Target, a CopY family transcriptional regulator from Gammaproteobacteria: MTKADKLSRRERQIMDILYRLEHASVKDVMEAMDDAPSYSSVRTLLGKLVEKGHVGHRESGPKYVYFPLVAREKASRSALGNVVRTFFDDSPYLAVNSLLDMSLDELSDEELDELKSMIQAHRRRKSSGEEA
Starting binder, the first template: MSEKEAIVLLAKLAIYGAEQKAGEPLPEEEKRRFLDEVRRRAGIHPVNGYMAITEWTEEVAAR

Modelled complex:
Amino acid sequence: MTKADKLSRRERQIMDILYRLEHASVKDVMEAMDDAPSYSSVRTLLGKLVEKGHVGHRESGPKYVYFPLVAREKASRSALGNVVRTFFDDSPYLAVNSLLDMSLDELSDEELDELKSMIQAHRRRKSSGEEA
Amino acid sequence: MSEKEAIVLLAKLAIYGAEQKAGEPLPEEEKRRFLDEVRRRAGIHPVNGYMAITEWTEEVAAR
């Protein structure tokens, strides 16, 4: 239905743990948390994350094992794709050119020189058709 | 460059794109709040940082 519900601080903490552990019981999550709340509180939070579509679960013997549904790579691709689609006319070319323009304002002179050298080396390989 | 740094750079790219499309700068306070939120959430986990950018991008698009 409506997506985009904000995650609370505790919910974000749990998501970080799940991405690190990949598969975790309630006990596993509690043991990984700083200042963990009660078992029932953690179970309730995990249940809410399942309802919100952020976490999946499966039975593993007598217990549930939880895991994140949104892969790191998918989240990064979705964020980048959304930005390019929304603000750059769905043109990766425009986005890349803008990134280079921004980098001139955000980078030190040393970092700019390094970037320039990398670009020239890349262009040279393409022009010659030779492999290094 | 760390992944957190790359996420912050993506947020800055989003601001740049939003300003270019609008033809005017965004309020400085809004940009600062957005970047601070992205840094905070990415510090918890990279996925949270990416989601903050997606949420902001969709919000701006709805204006």

Every structure and every binding outcome described here is computed, not measured.

## Variant 1: Leu10 and Leu13

This variant carries two mutations in the binder's helix 1: phenylalanine in place of Leu10 and phenylalanine in place of Leu13. The modelled interface holds steady, so the template stays as it is. Leu10 rests against the target's Ala79, Leu80 and Val83, and Phe10 does the same. Leu13 covers the target's Phe88, Leu99 and Met102; Phe13 keeps these and adds Ala95 and Ser98. Since both side chains are nonpolar, this greasy surface probably accepts either, and the wider reach brings no predicted gain.

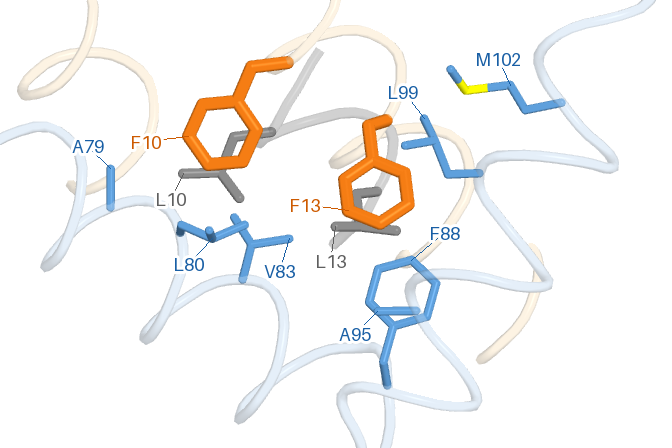
Phenylalanine in place of Leu10 and Leu13 (new side chains orange, old ones gray), near the target's Leu80, Val83, Phe88 and Met102 (blue). These views use one predicted model apiece and draw its polar contacts as dashes; some don't hold up in repeat predictions, and the text doesn't count them.

## Variant 2: Tyr16 and Ile53

Here tryptophan replaces both Tyr16, in helix 1, and Ile53, in helix 3. The modelled interface deteriorates sharply, and neither mutation is kept. In the template, Tyr16 lies against the target's Phe88, Ser98 and Met102, while Ile53 only grazes Val83. For the variant, the prediction settles on no reliable binding pose, so there are no new contacts to read. Tryptophan is larger than either original residue, and lack of room is a possible cause, but the pair cannot be separated.

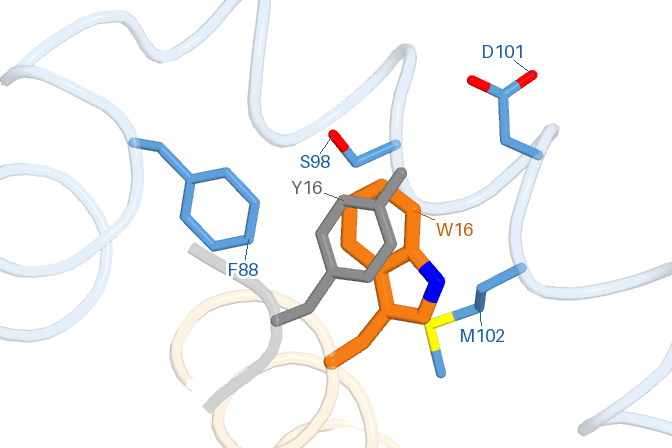
Tryptophan in place of Tyr16, with the target's Phe88, Ser98, Asp101 and Met102.

## Variant 3: Trp56 and Thr57

Two neighbours in helix 3 change together: phenylalanine in place of Trp56 and proline in place of Thr57. Again the modelled interface deteriorates sharply, and the template is unchanged. Trp56 normally packs on the target's Phe87, and Thr57 touches Asn82, Thr86 and Phe87. The variant has no dependable pose to show what replaces them. Proline fits poorly inside a helix, which may well be the larger problem, though the loss of tryptophan's bulk cannot be ruled out.

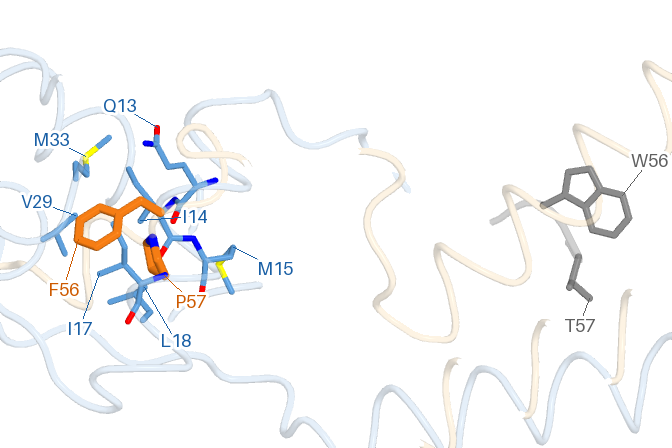
Phenylalanine in place of Trp56 and proline in place of Thr57, the variant laid onto the template's pose, with the target's Met15, Ile17, Leu18 and Met33 among the residues drawn.

## Variant 4: Ala18 and Glu37

Proline in place of Ala18, in helix 1, is combined with arginine in place of Glu37, in helix 2. The result is a modelled interface that deteriorates sharply; both mutations are dropped. Ala18 sits against the target's Phe87, and Glu37 forms a salt bridge with the target's Arg12. No trustworthy pose emerges for the variant. Arginine at 37 would set positive charge against positive charge, a likely handicap, but proline again falls within a helix, so the blame cannot be assigned.

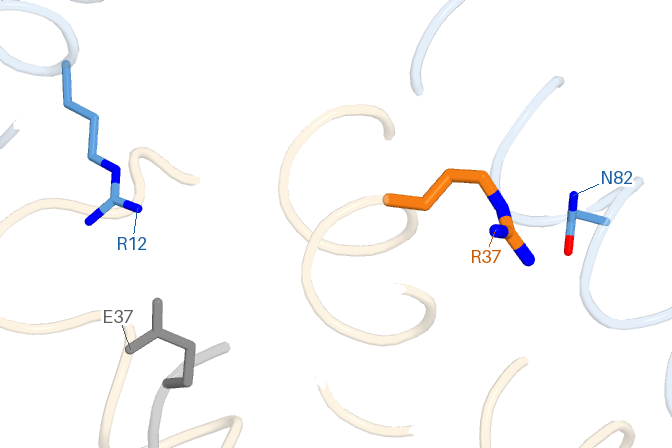
Arginine in place of Glu37, the variant laid onto the template's pose, with the target's Arg12 and Asn82.

## Variant 5: Val47

A single mutation, alanine in place of Val47, trims a side chain in helix 3. The modelled interface neither gains nor loses appreciably, and valine stays in the template. Val47 contacts the target's Tyr19, Arg72 and Ala75; the smaller Ala47 keeps only Tyr19. Meanwhile the binder's Pro46 comes to rest on Arg72, which perhaps makes up for part of the lost contact.

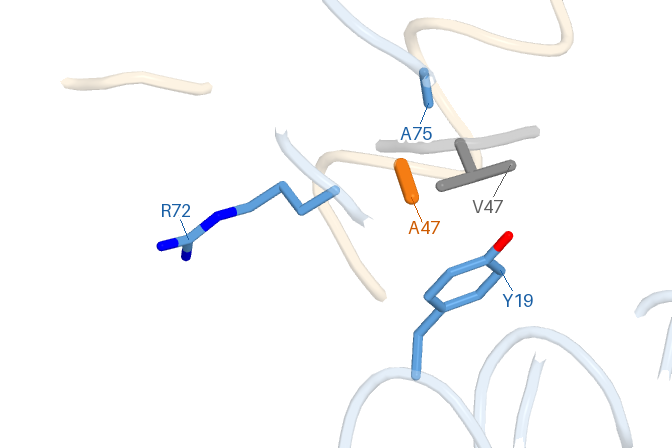
Alanine in place of Val47, with the target's Tyr19, Arg72 and Ala75.

## Variant 6: Val47 and Asn48

Leucine takes the place of Val47 and tyrosine the place of Asn48, next to each other in helix 3. With this pair the modelled interface deteriorates, and the template keeps both original residues. Val47's contacts with the target's Tyr19, Arg72 and Ala75 give way to a glancing touch on Tyr19, Val70 and Ala75. Asn48 had only skimmed Arg12, whereas Tyr48 packs on Tyr19. Leucine may be too large to settle where valine does, and the new aromatic contact does not rescue the pair.

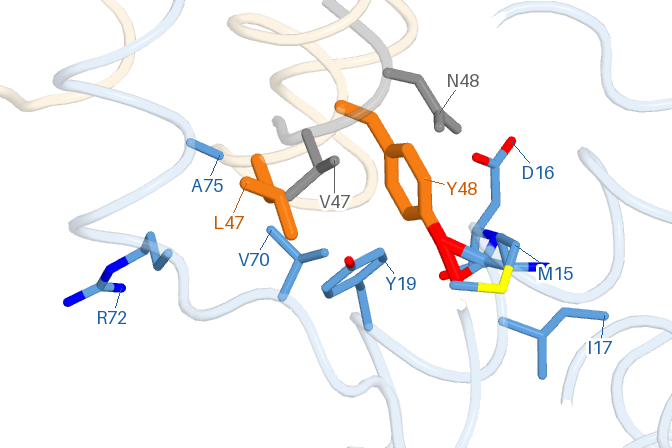
Leucine in place of Val47 and tyrosine in place of Asn48, with the target's Asp16, Tyr19, Arg72 and Ala75 among the residues drawn.

## Variant 7: Leu10 and Glu37

Phenylalanine in place of Leu10 returns, now with isoleucine in place of Glu37. The modelled interface is essentially unchanged, and the template carries on without either mutation. Phe10 this time meets the target's Leu80 and Met118 rather than Ala79, Leu80 and Val83. At position 37, the salt bridge with the target's Arg12 disappears and isoleucine finds no stable partner. That salt bridge may therefore add little overall, unless Phe10 is hiding its loss.

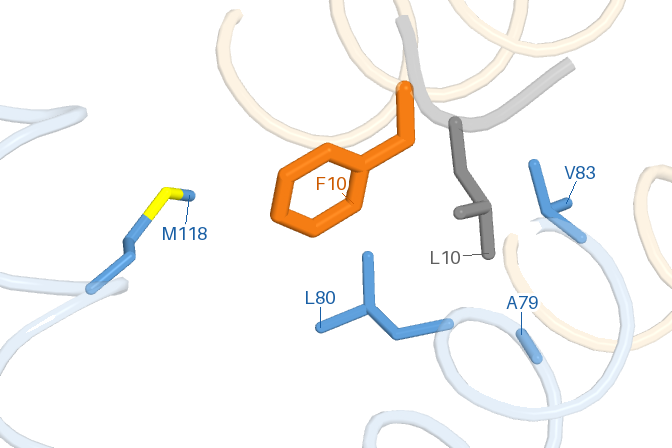
Phenylalanine in place of Leu10, with the target's Ala79, Leu80, Val83 and Met118.

## Variant 8: Lys12 and Ala14

Both mutations lie in helix 1: tyrosine in place of Lys12 and leucine in place of Ala14. The modelled interface deteriorates, leaving the template as before. Tyr12 packs on the target's Met102, where Lys12 had merely brushed Met102 and Glu106. Leu14 still covers Val83 and Phe87, as Ala14 did. Elsewhere, the binder's Arg41 gains a salt bridge with the target's Asp16, but Trp56 loses Phe87. Leucine's extra size beside Phe87 might be what displaces the tryptophan, although Tyr12 could also contribute.

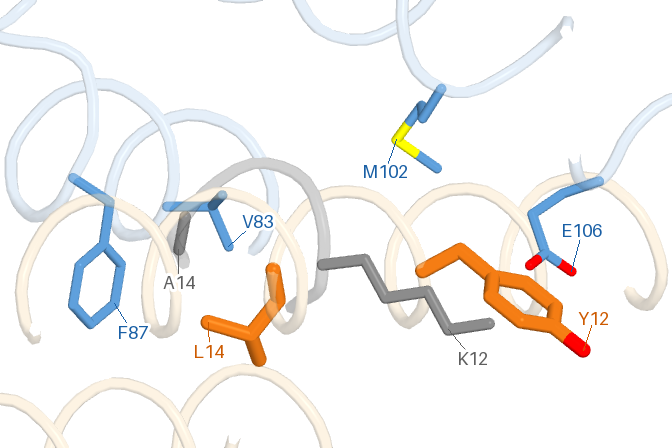
Tyrosine in place of Lys12 and leucine in place of Ala14, with the target's Val83, Phe87, Met102 and Glu106.

## Variant 9: Glu3 and Ile44

Aspartate replaces Glu3, in helix 1, and leucine replaces Ile44, in helix 2. Taken together, they leave the modelled interface about level, and the template does not change. Asp3 keeps the salt bridge that Glu3 makes with the target's Arg72. Leu44 packs on Asp16, which Ile44 scarcely reached. Each mutation preserves the character of the original, negative at 3 and nonpolar at 44, which probably explains the small effect.

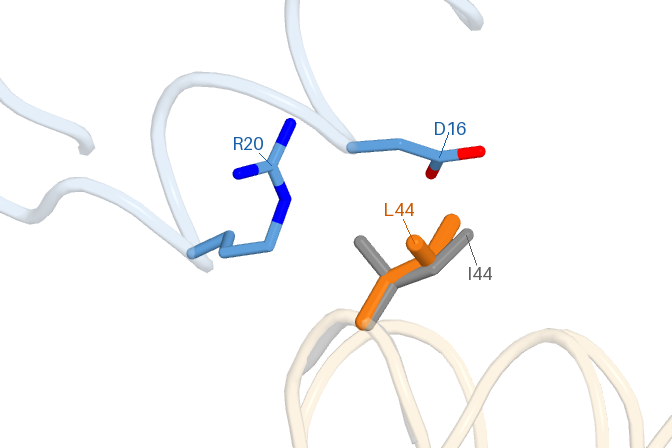
Leucine in place of Ile44, the template laid onto the variant's pose, with the target's Asp16 and Arg20.

## Variant 10: Val47 and Thr57

In helix 3, isoleucine stands in for Val47 and tyrosine for Thr57. The modelled interface deteriorates sharply, and neither is adopted. Val47 had been touching the target's Tyr19, Arg72 and Ala75, and Thr57 its Asn82, Thr86 and Phe87. The computed pose of the variant is too uncertain to yield replacements. Both new side chains are larger, tyrosine by far the more so, and crowding is a reasonable suspicion; which one matters more remains open.

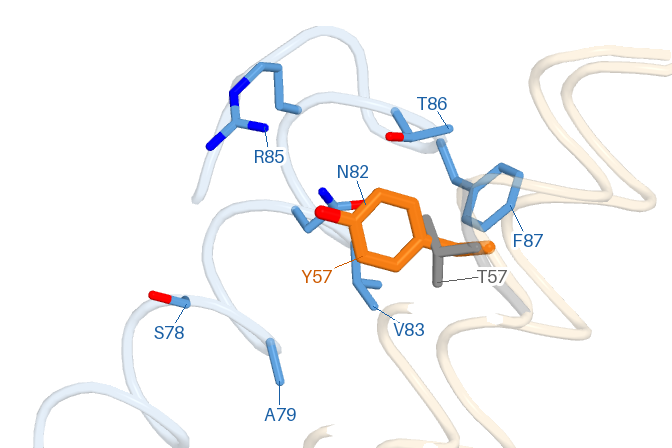
Tyrosine in place of Thr57, the variant laid onto the template's pose, with the target's Asn82, Val83, Thr86 and Phe87 among the residues drawn.

## Variant 11: Val47 and Tyr50

Leucine in place of Val47 is paired with threonine in place of Tyr50, one turn further along helix 3. The modelled interface deteriorates, and the template keeps valine and tyrosine. Leu47 holds on to the target's Arg72 but not to Tyr19 or Ala75. Tyr50 had packed on Ala75, Ser76 and Ala79, which Thr50 only skims, and the binder's His45 also lets go of Tyr19. Threonine is smaller and has no aromatic ring, so it probably covers this patch less well.

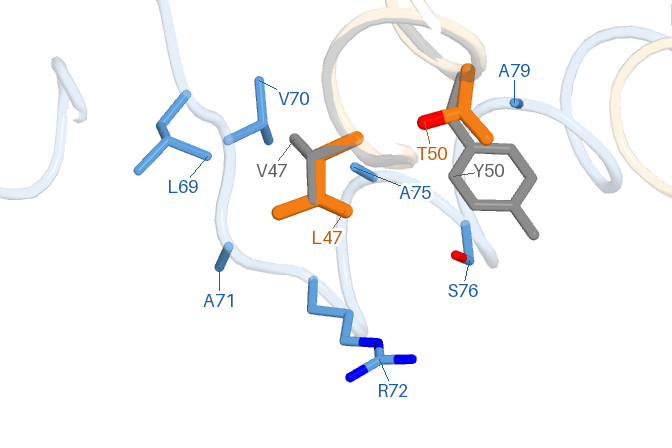
Leucine in place of Val47 and threonine in place of Tyr50, the template laid onto the variant's pose, with the target's Arg72, Ala75, Ser76 and Ala79 among the residues drawn.

## Variant 12: Arg40

One mutation, glutamine in place of Arg40, removes a positive charge from helix 2. The modelled interface stays level, and arginine remains in the template. Arg40 lies uncomfortably near the target's Arg12, also positive; Gln40 has no lasting contact. The binder's Glu55 picks up a salt bridge with Arg12, and Asn48 packs on Asp16. Any repulsion at Arg40 was perhaps mild, since relieving it brings no clear benefit.

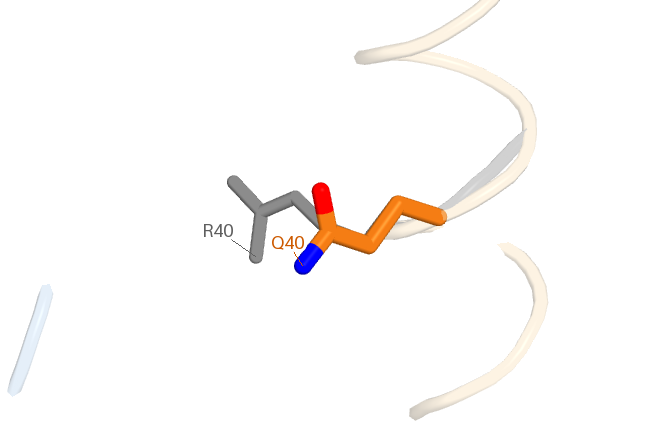
Glutamine in place of Arg40, the template laid onto the variant's pose, with no target residue close enough to be drawn.

## Variant 13: Ala14 and Arg40

Glutamine replaces Ala14, in helix 1, while isoleucine replaces Arg40, in helix 2. The modelled interface deteriorates sharply, so the template is retained. Ala14 fits against the target's Val83 and Phe87, both nonpolar. The variant's own contacts are unknown, because its predicted pose is unreliable. A larger, polar glutamine seems ill suited to that greasy spot, but isoleucine at 40 was not tested apart from it.

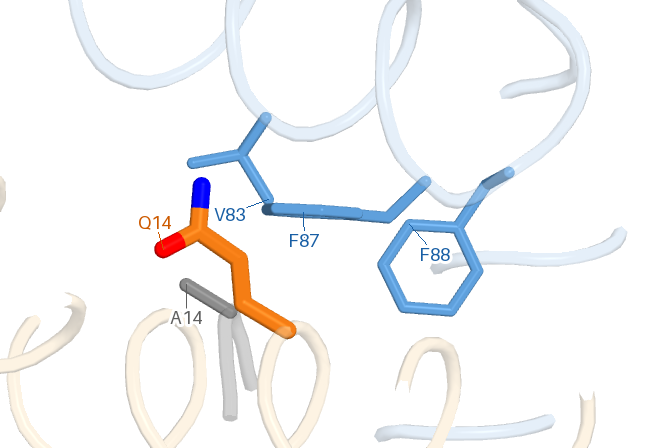
Glutamine in place of Ala14, the variant laid onto the template's pose, with the target's Val83, Phe87 and Phe88.

## Variant 14: Thr54

Serine in place of Thr54 is a small, polar-for-polar mutation in helix 3. The modelled interface holds its level, and threonine stays. Thr54 lightly touches the target's Ser78, Ala79 and Asn82; Ser54 hydrogen-bonds to Asn82. The binder's Asn48 gains a hydrogen bond to Asp16. Lys21, however, exchanges its salt bridge with Asp89 for a hydrogen bond to the backbone of Thr86. These shifts may roughly cancel.

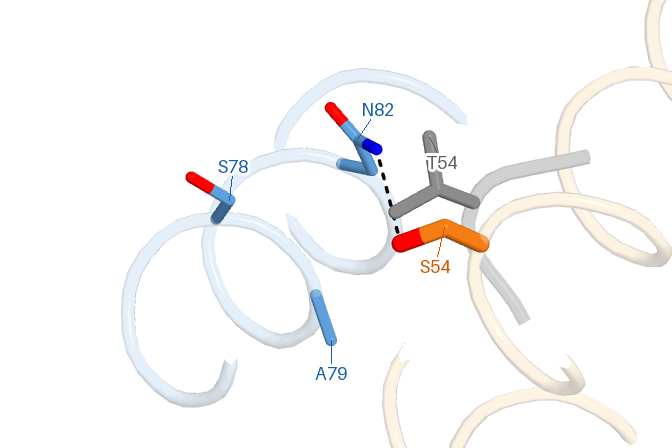
Serine in place of Thr54, with the target's Ser78, Ala79 and Asn82.

## Variant 15: Lys12 and Glu24

Glutamine replaces Lys12, in helix 1, and arginine replaces Glu24, in the loop that follows it. The modelled interface improves, and both mutations enter the template. Their own contacts say little about why: Gln12 just grazes the target's Met102, and position 24 has no steady target contact before or after. The visible gain is elsewhere, a salt bridge between the binder's Arg41 and the target's Asp16. How the mutations lead to it, and which one matters, is unclear.

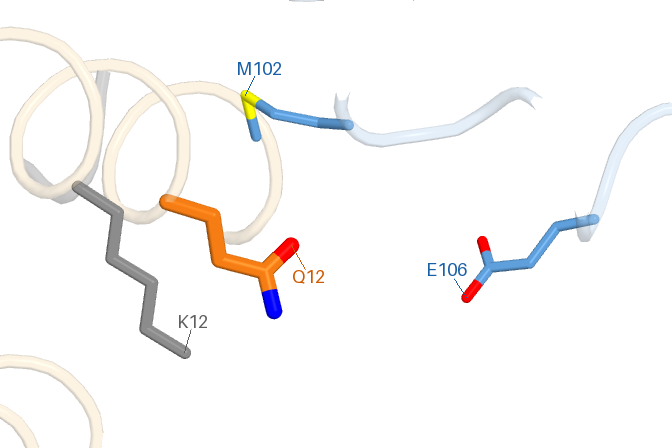
Glutamine in place of Lys12, with the target's Met102 and Glu106.

## Variant 16: Tyr16

Against the updated template, lysine takes the place of Tyr16 in helix 1. The modelled interface shows no real change, and tyrosine is kept. In this template Tyr16 packs on the target's Ser98 and Met102, and Lys16 touches the same two residues. The binder's Leu13 also reaches Ser98. Lysine's long carbon chain can plausibly stand in for the ring here.

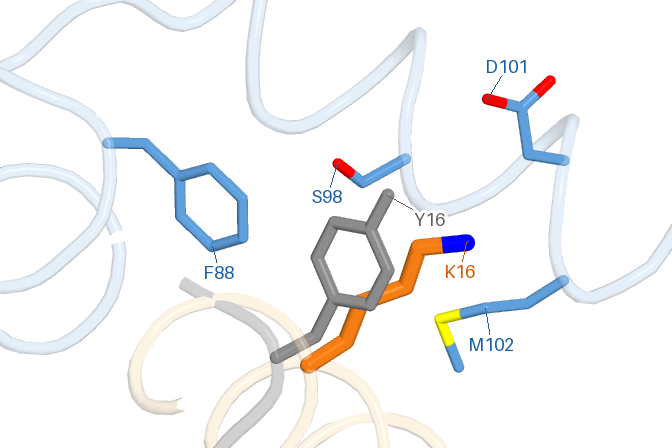
Lysine in place of Tyr16, with the target's Phe88, Ser98, Asp101 and Met102.

## Variant 17: Asn48

Leucine in place of Asn48 is a lone mutation in helix 3. The modelled interface improves greatly, and Leu48 joins the template. Asn48 already packs on the target's Asp16 and Tyr19; Leu48 keeps both and adds Met15. The binder's Arg41 also no longer sits close to the like-charged Arg12. A nonpolar side chain probably suits Met15 and Tyr19 better than a polar one.

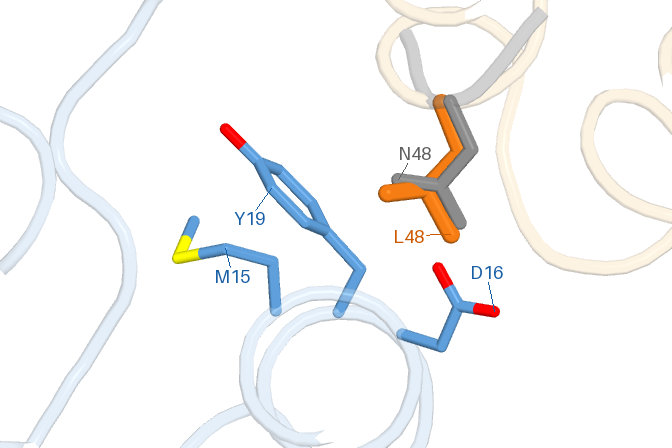
Leucine in place of Asn48, with the target's Met15, Asp16 and Tyr19.

## The final design

The best design overall is the last template, with Gln12, Arg24 and Leu48. Its modelled interface is confident and far better than the starting one.

Final binder: MSEKEAIVLLAQLAIYGAEQKAGRPLPEEEKRRFLDEVRRRAGIHPVLGYMAITEWTEEVAAR

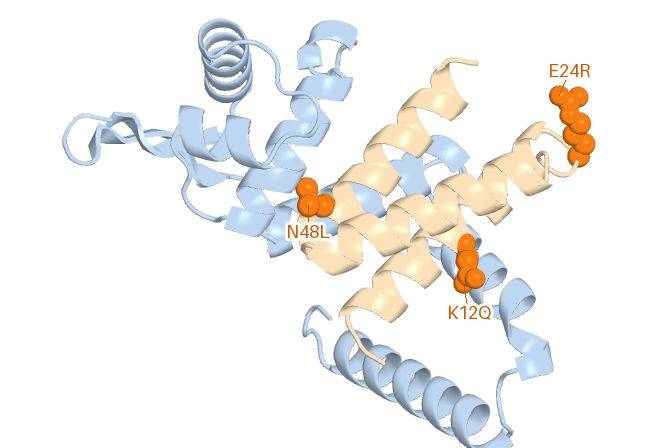
The whole final complex, target pale blue and binder pale orange, with the side chains at 12, 24 and 48 as orange spheres.

## What this target wants from a binder

The predictions favor a nonpolar face on helix 1. Positions 10 and 13 want leucine or phenylalanine against the target's Leu80, Val83 and Leu99. Position 14 seems to want a small alanine beside Val83 and Phe87, although both alternatives came with a second mutation. Position 16 accepts tyrosine or lysine; tryptophan fared badly, but only in a pair.

On helix 3, leucine at 48 is the clearest gain, set against Met15 and Tyr19. Next to it, valine or alanine serves at 47, while every variant with leucine or isoleucine there did worse, always alongside another mutation. Tyr50, Trp56 and Thr57 cover the target's Ala79, Phe87 and Thr86, and look best left alone, with the same caveat.

Charge works at the edges: negative at position 3 for Arg72, positive at 21 for Asp89, and positive at 40 and 41 for Asp16. Not every charge is essential, since glutamine at 40 cost nothing noticeable. What the predictions advise against is proline within the helices and, more tentatively, added bulk at 14 or 57 and positive charge at 37 facing Arg12.